# Fitting a nanobody around a glutamate on a helix

A glutamate projects from a target helix at the heart of this site, with hydrophobic side chains beside it and basic ones close by. The target is coiled-coil-helix-coiled-coil-helix domain-containing protein 7 from Plakobranchidae, and the binder is a nanobody. Every structure and binding effect here is a computational prediction, with no measurement behind it.

Target sequence: MADDKQKHRFCDNQHKKSAYEAAMHFKNPCVKEHQMTMQCLDETGYDRAQCDKFYENYRNCKKFWSWITAERKRKGIKPHLPDPDDREAVKQEYIHLMHQT

Starting nanobody: QVQLQESGGGLVQAGGSLRLTCALSERTSRIRALGWFRQPPGKEREFVASLSLYIGLTHYTDSVKGRFTISRDNAENTLYLQMNSLKTEDTAVYYCAAGKRPGLYSAEEVDYWGQGTQVTVSS

Predicted starting complex, target first:
Amino acid sequence: MADDKQKHRFCDNQHKKSAYEAAMHFKNPCVKEHQMTMQCLDETGYDRAQCDKFYENYRNCKKFWSWITAERKRKGIKPHLPDPDDREAVKQEYIHLMHQT
Amino acid sequence: QVQLQESGGGLVQAGGSLRLTCALSERTSRIRALGWFRQPPGKEREFVASLSLYIGLTHYTDSVKGRFTISRDNAENTLYLQMNSLKTEDTAVYYCAAGKRPGLYSAEEVDYWGQGTQVTVSS
């Protein structure tokens, strides 16, 4: 545990880590939901029962963006996974349209 | 500035088909939805169909479900309305519409209107 964390404190790693995190958010629209689940597990001593809501939220996030990607692919809308800047607008579009019908 | 130009209207017998075309003059910064409305003789302009631009979800008024299909050609910046199994009650001026919000179900939600094209369905 300590040895791996000490390796990750290398100064050059901060630049690589920042670029790496940006690449993760680009590819994974659910990074925040995953982090919330991990934070809950860390805070509760890995008590899954107390973190079920966070895990469910993370799973639903992945399911939602998988569905969005598939719909956009079927309809020829590119990029299939929306860019980060468009994701809030896509969520708002889904919520409004699904509740209107 | 968004400008909409409809074409493809005309006279058609009941049971026939017609395809309306709407050309958008400018690629749509901040347009979130496209749609078709119609105004029957002596009536208010009413919703027909809409297409959301980010997900591509479609909605139809009940009286046209299964008969009309809204679609878009992204390469040509063109919106279509395929109208099959036409009825005399479909007679109206048809309007292409665009909105800055994702819902486009009422005239109040429309930000840009086309000039309209007449569709007349005879028995």
């Amino acid at each position: 545990m300590a040895d791996d964390k000490q390796k990750h404190r290398f100064c050059d790693n901060q630049h690589k880590k920042s670029a790496y995190e940006a690449a993760m958010h680009f590819k994974n629209p659910c990074v925040k939901e995953h982090q919330m689940t991990m934070q809950c597990l860390d805070e509760t001593g890995y008590d899954r029962a107390q973190c079920d809501k966070f895990y469910e939220n993370y799973r639903n996030c992945k399911k939602f963006w998988s569905w969005i990607t598939a719909e956009r692919k079927r309809k020829g809308i590119k990029p299939h996974l929306p860019d980060p800047d468009d994701r809030e607008a896509v969520k708002q579009e889904y919520i409004h349209l699904m509740h209107q019908t | 500035q968004v400008q909409l130009q409809e074409s493809g209207g005309g006279l058609v017998q009941a049971g026939g088909s017609l395809r309306l075309t709407c050309a958008l003059s400018e690629r749509t910064s901040r347009i979130r939805a496209l749609g078709w409305f119609r105004q029957p003789p002596g009536k208010e302009r009413e919703f027909v169909a809409s297409l959301s631009l980010y997900i591509g979800l479609t909605h139809y008024t009940d009286s046209v479900k299964g008969r009309f299909t809204i679609s878009r050609d992204n390469a040509e910046n063109t919106l279509y309305l395929q109208m099959n199994s036409l009825k005399t009650e479909d007679t109206a001026v048809y309007y292409c519409a665009a909105g800055k919000r994702p819902g486009l179900y009422s005239a109040e939600e429309v930000d840009y209107w086309g000039q309209g094209t007449q569709v007349t369905v005879s028995s």

Numbering runs sequentially along each chain, without an antibody scheme. The glutamate is target E93, which initially hydrogen-bonds to S52 and the backbone of Y54 and I55 in the binder's CDR2 loop. From CDR1, R32 reaches target A89, while in CDR3, P102 lies against target E93 and H96, and Y105 against target L97 and Q100.

## CDR2 and the target helices

Is the candidate Y54L+G56P an improvement on the starting nanobody?

Prediction: No, a large step backward. In the starting binder, Y54 rests against target D86, A89 and V90, and the G56 backbone hydrogen-bonds to target K75. The candidate has no reliably modelled complex. Leucine offers less surface than tyrosine, and proline restricts the backbone and removes its amide hydrogen, so either could be responsible.

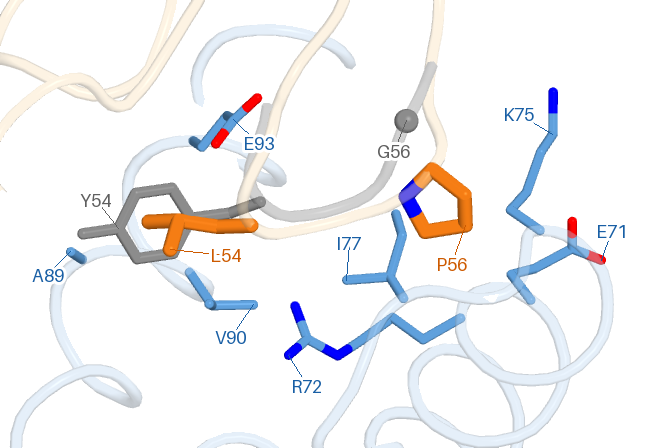
Y54L+G56P, with old side chains gray, new ones orange, and target residues, including K75, A89 and V90, blue. These views use one predicted model apiece and draw its polar contacts as dashes; the text follows the consensus of the predictions, so the two can differ.

Is L57S likely to harm binding?

Prediction: No, it is likely beneficial, and this becomes the best design so far. Binder L57 lies against target L97 and M98. Serine gives up M98, keeps L97, and hydrogen-bonds to target E93 through both backbone and side chain. A small hydroxyl suits a carboxylate, which plausibly explains the gain.

The binder also shifts. Its R32 trades a hydrogen bond to target A89 for a salt bridge with D86, and its I55 gains a backbone bond to target K75. Target E93 loses its packing with binder S52 and its bond to the Y54 backbone.

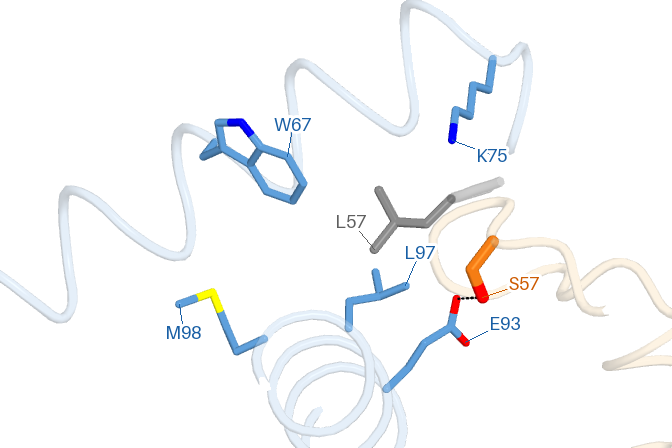
L57S beside target E93, L97 and M98.

What does I55V+G56M do to recognition of the target?

Prediction: Recognition suffers badly. Binder I55 nestles among target W67, I68, V90, Y94 and L97, while G56 only grazes target K75, I77 and E93. No dependable arrangement emerges for the candidate. Valine may underfill the hydrophobic patch, or methionine may crowd the loop.

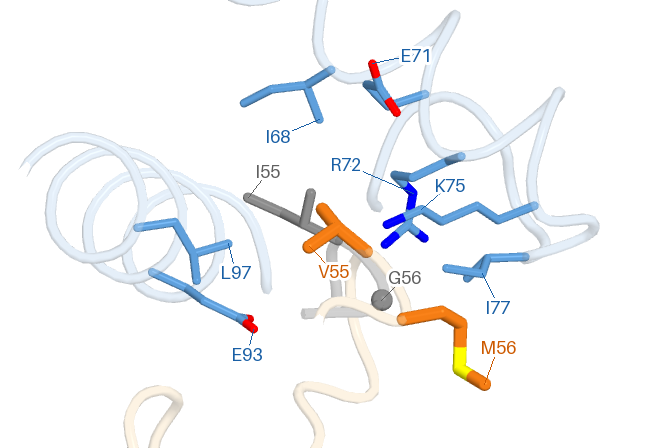
I55V+G56M with target I68, K75, I77 and E93.

Would dropping S57D mean missing a better binder?

Prediction: No, drop it; binding declines steeply. Binder S57 hydrogen-bonds to target E93 and touches L97, and with aspartate the binder cannot be placed with confidence. The likely reason is that a hydroxyl donor becomes a negative charge facing another negative charge.

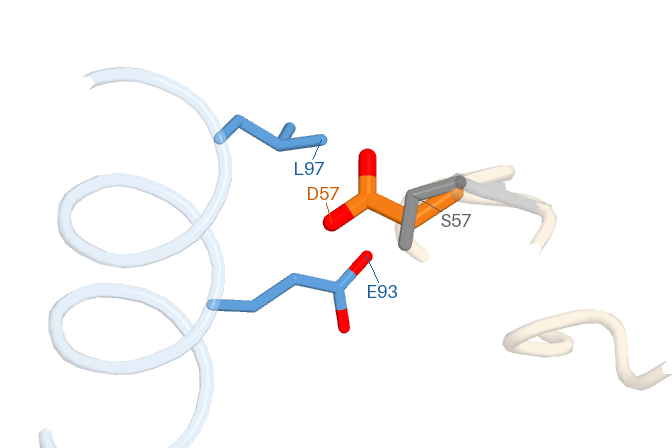
S57D laid onto the earlier design's pose, beside target E93 and L97.

After I55V+G56W, how well does the nanobody bind?

Prediction: Probably far less well than before. Again binder I55 loses a carbon from its contact with the hydrophobic patch, tiny G56 becomes bulky, and no convincing complex results. Both candidates carrying I55V also replace the glycine, so we cannot separate the effects.

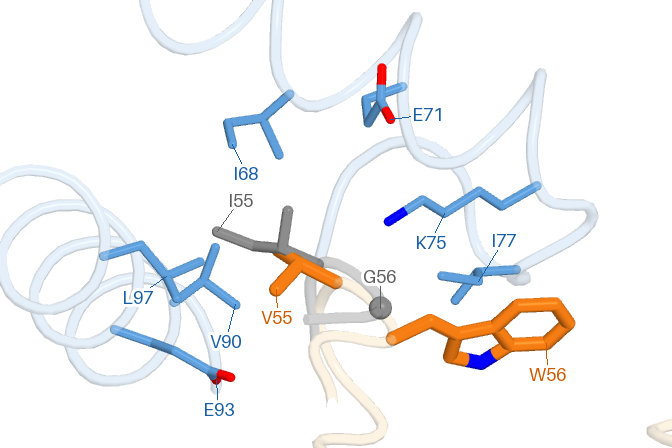
I55V+G56W with target I68, K75, I77 and V90.

Does S52R+Y54R improve binding, or is it a liability?

Prediction: It is a serious liability. Binder S52 bonds to target E93 and binder Y54 touches target D86, so positive charges might seem welcome. Yet the candidate finds no clear placement. Arginine may be too long for position 52, or a poor substitute for the flat ring at 54.

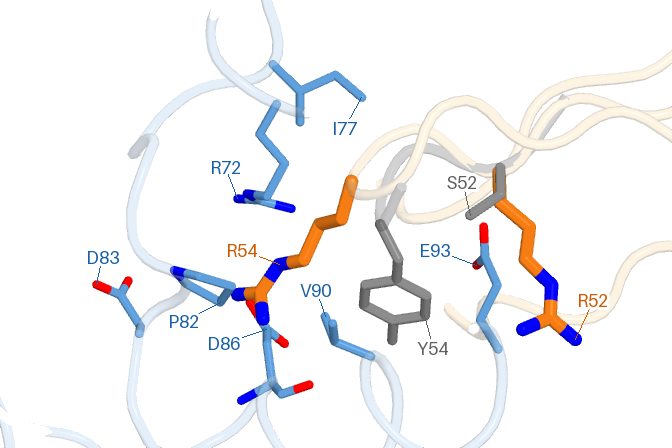
S52R+Y54R laid onto the earlier design's pose, near target R72, D86 and E93.

## The flanking loops together with CDR2

Is Y105M+D111A an improvement on the best design so far?

Prediction: Yes, an improvement, and both replacements carry forward with L57S. In the L57S design, neither Y105 nor D111 holds a steady contact with the target. Afterward, binder M105 brushes target Q100, and A111 still has no lasting partner.

Elsewhere, binder L53 gains a backbone bond to target E93, and binder S52 switches from bonding with that glutamate to resting against it. Binder R32 leaves its salt bridge with target D86 to lie on A89, and binder I55 loses its bond to target K75. Removing a negative charge may help near an acidic surface, but the contacts do not clearly explain the gain or credit either replacement.

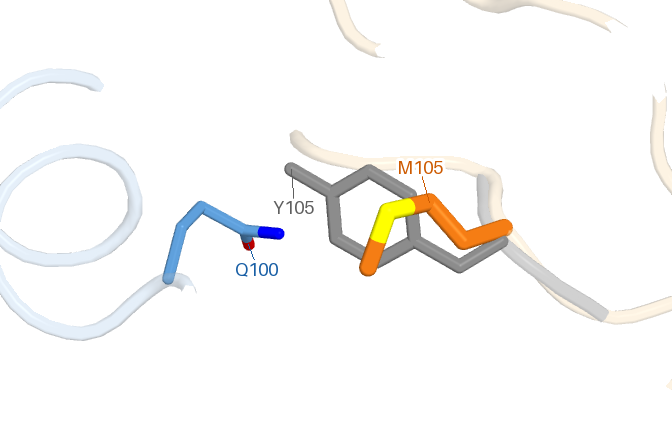
Y105M beside target Q100, with the old binder laid onto the new pose.

Is R32L+S52K likely to harm binding?

Prediction: Yes, likely very harmful. Binder R32 and S52 lean on target A89 and E93 respectively, and no trustworthy complex remains once they change. Lysine could pair with the glutamate in principle but may lack room, and losing the arginine's reach and charge may also matter.

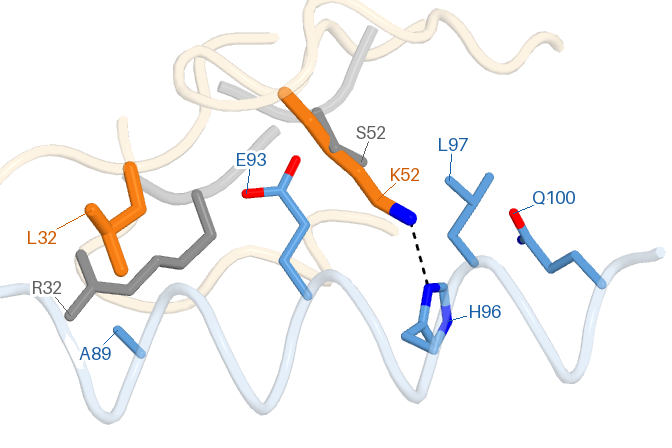
R32L+S52K with target A89, E93 and H96.

How does Y54D+G103R affect recognition?

Prediction: Recognition suffers greatly. Binder Y54 covers target D86, A89 and V90, whereas binder G103 just skims target H96. The new contacts are uncertain. Aspartate removes the ring and may repel target D86, though arginine could also disturb CDR3.

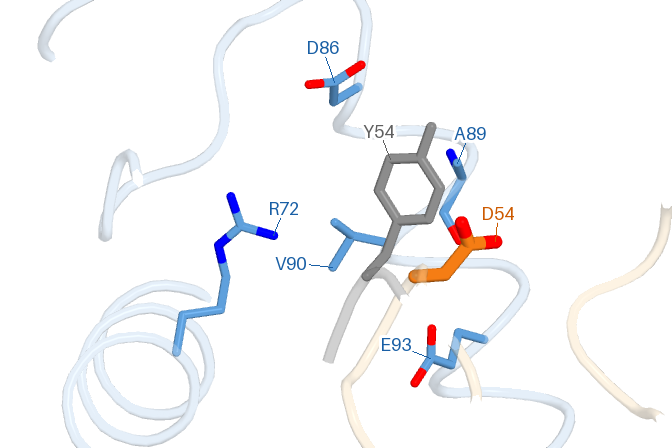
Y54D laid onto the earlier design's pose, near target D86, A89 and V90.

If we set S52K+G56K aside, do we miss a better binder?

Prediction: No, binding falls sharply. Binder S52 sits against target E93, and the G56 backbone now bonds to target K75 and E93. With lysines there, the binder has no settled position. Long side chains may crowd this close approach, and the one at 56 may also repel target K75.

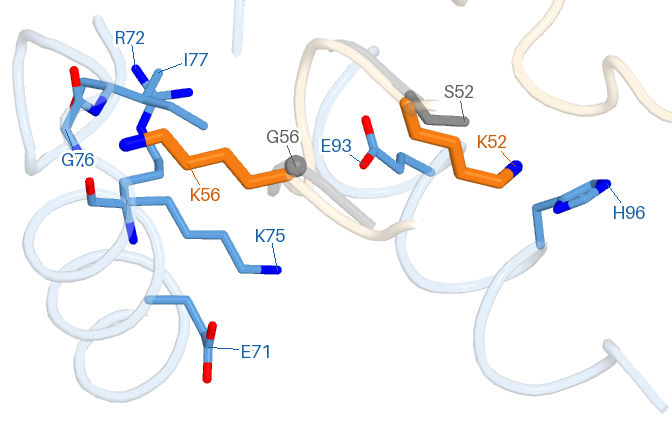
S52K+G56K laid onto the earlier design's pose, near target K75, I77 and E93.

With Y54K+I55L in place, how well does the nanobody bind?

Prediction: Probably much less well. Binder Y54 and I55 together cover the hydrophobic surface around target V90, and both backbones bond to target E93. The candidate yields no credible complex. Lysine sacrifices the ring and may repel target R72, while leucine branches differently from isoleucine and may fit less snugly.

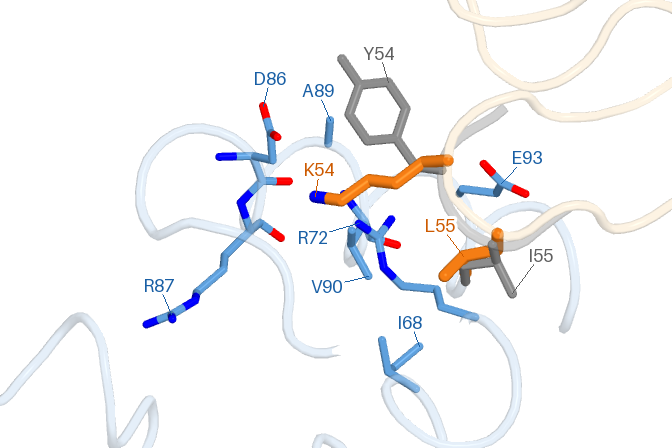
Y54K+I55L laid onto the earlier design's pose, near target I68, R72, V90 and E93.

Is G56S a help to binding, or a liability?

Prediction: A major liability. Binder G56 bonds through its backbone to target K75 and E93, and even serine leaves the complex unresolved. This replacement stands alone, so it isolates the position. The loop probably needs a backbone shape that favors glycine, or has no room for a side chain here.

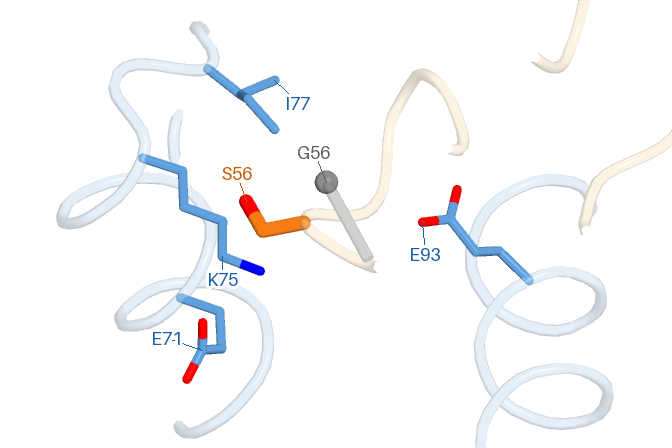
G56S laid onto the earlier design's pose, among target E71, K75, I77 and E93.

Does S52K+G103Y improve on the best design so far?

Prediction: No, it is a long step backward. Small binder residues next to target E93 and H96 both become large, and no reliable fit is found. Every candidate with lysine or arginine at 52 fares poorly, which suggests crowding, although each carries a second replacement.

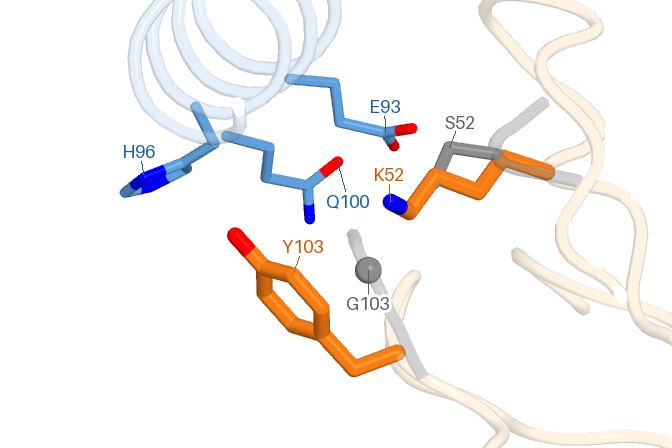
S52K+G103Y with target E93, H96 and Q100.

Should we expect I31L+S52G to harm binding?

Prediction: No, it is likely beneficial, and both replacements join the best design so far. Binder position 31 has no stable target contact as either isoleucine or leucine. At 52, serine's packing against target E93 dwindles to a faint touch with glycine, while binder P102 gains contact with target Q92. Removing the side chain may let the loops settle better, but an indirect contribution from I31L remains possible.

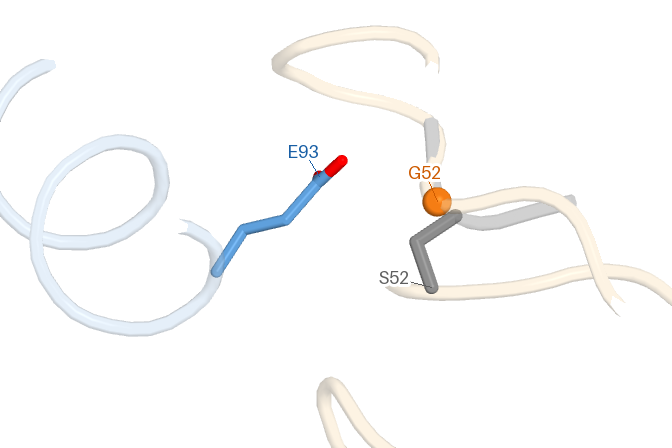
S52G beside target E93.

## Around the glutamate and the hydrophobic patch

What is the effect of Y54W+S57T on recognition?

Prediction: Recognition suffers greatly. Yet binder W54 keeps the tyrosine's packing on target D86, A89 and V90 and its backbone bonds to R72 and E93. Binder T57 likewise keeps the serine's bonds to target E93 and its contact with L97. The contacts do not explain this loss.

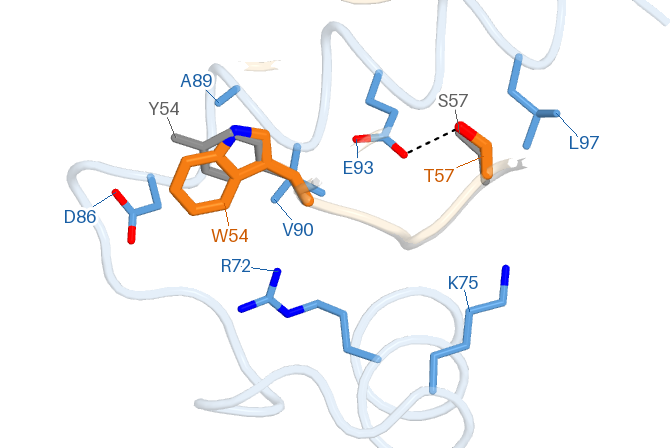
Y54W+S57T with target D86, A89, V90, E93 and L97.

Would leaving out G52A cost us a better binder?

Prediction: No, binding declines a great deal. Alanine, like glycine, hardly touches target E93, but its neighbors rearrange. Binder R32 leaves target A89 for a salt bridge with E93, binder Y54 exchanges packing on target D86 for E93, and binder L53 loses its backbone bond to that glutamate. Binder I55 gains one to target K75. An added methyl group seems enough to upset the fit, despite the new salt bridge.

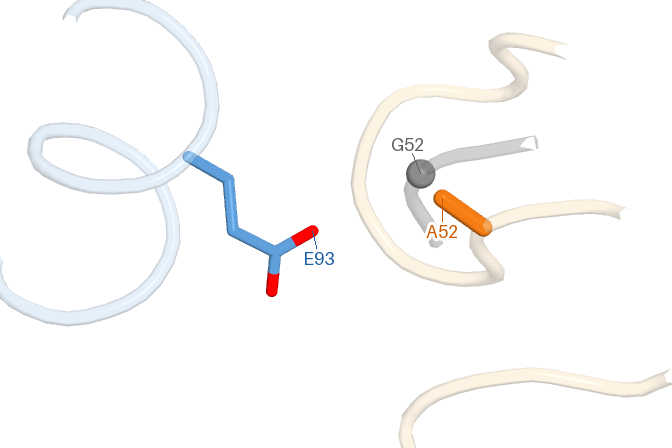
G52A beside target E93.

After R32G+G52E, how well does the nanobody bind?

Prediction: Probably far less well than before. The binder loses the arginine that rests on target A89 and acquires an acidic side chain next to target E93. Its placement becomes uncertain. Crowding and repulsion at 52 are plausible, though the loss of R32 may contribute.

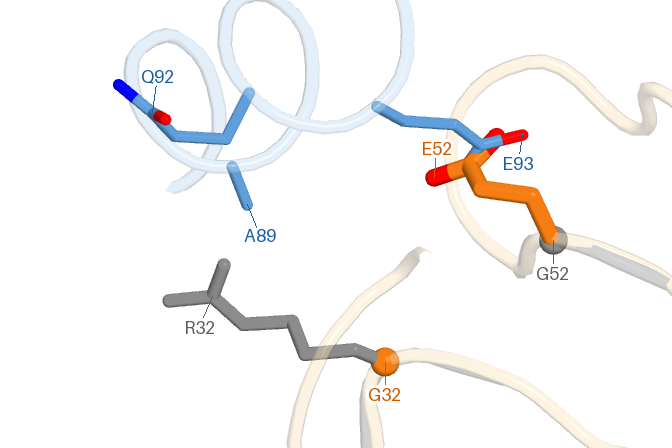
R32G+G52E laid onto the earlier design's pose, near target A89, Q92 and E93.

Does I55G improve binding, or is it a liability?

Prediction: It is a severe liability. Binder I55 fits against target W67, I68, V90, E93 and Y94, and without its side chain no well-defined complex appears. Glycine probably leaves this largely hydrophobic patch unfilled and loosens the loop.

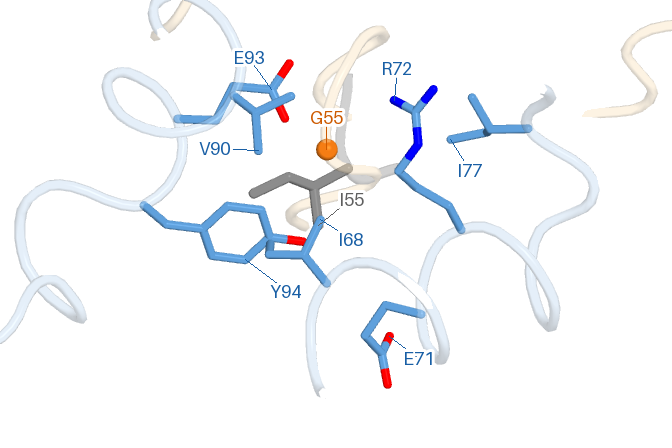
I55G with target I68, V90, E93 and Y94.

Is I55K+S57A an improvement on the best design so far?

Prediction: No, a large step backward. Lysine puts a charge where binder I55 meets the hydrophobic patch, and alanine removes the S57 hydroxyl that bonds to target E93. The candidate cannot be positioned reliably, and either replacement could account for that.

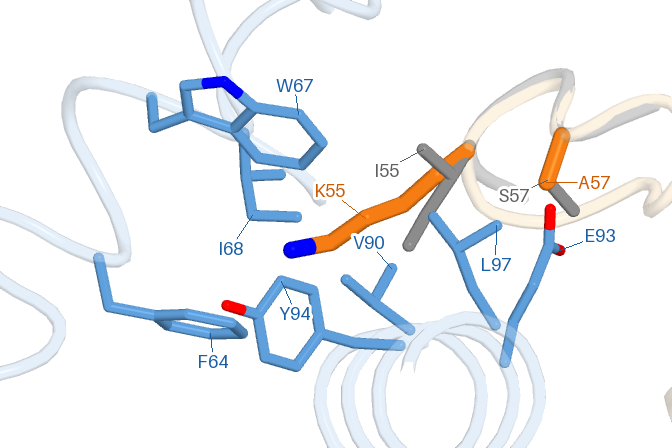
I55K+S57A laid onto the earlier design's pose, near target W67, I68, E93 and Y94.

## The whole interface

The best design overall carries I31L+S52G+L57S+Y105M+D111A. It is predicted to be a far better binder than the starting nanobody, and its interface is modelled with confidence.

Final nanobody: QVQLQESGGGLVQAGGSLRLTCALSERTSRLRALGWFRQPPGKEREFVASLGLYIGSTHYTDSVKGRFTISRDNAENTLYLQMNSLKTEDTAVYYCAAGKRPGLMSAEEVAYWGQGTQVTVSS

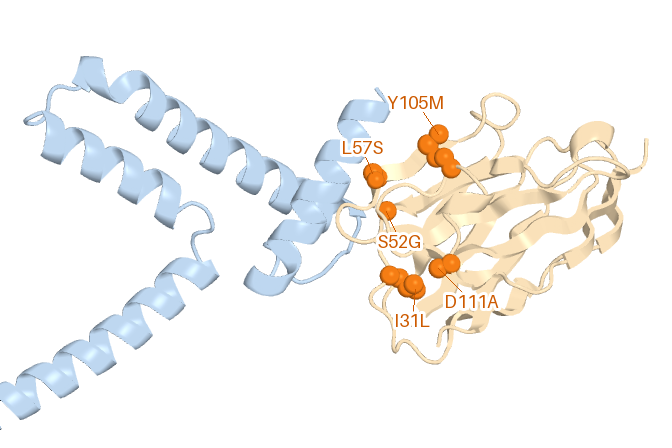
The whole final complex, with the target pale blue, the binder pale orange, and side chains that differ from the start as orange spheres.

So what does this target want from a binder? The predictions favor a CDR2 loop that surrounds target E93 with backbone hydrogen bonds from binder L53 through S57, helped by the serine hydroxyl at 57. They favor isoleucine at 55 for the patch formed by target W67, I68, V90 and Y94, and glycine at 52 and 56, where even a small side chain costs heavily. Tyrosine at 54 remains the choice over target D86, A89 and V90, although it is never replaced alone.

Around the rim, binder R32 meets target A89, binder P102 meets target Q92, E93 and H96, and binder H59 and M105 meet target Q100. Framework N74 hydrogen-bonds to the backbone of target G76.

The predictions argue against bulk at binder positions 52 and 56, an acid at 57, and stripping the side chain from 55. No candidate that adds a charge to CDR2 fares well, even when that charge complements the glutamate. What they favor here is a close fit of neutral hydrogen-bond donors beside a hydrophobic anchor.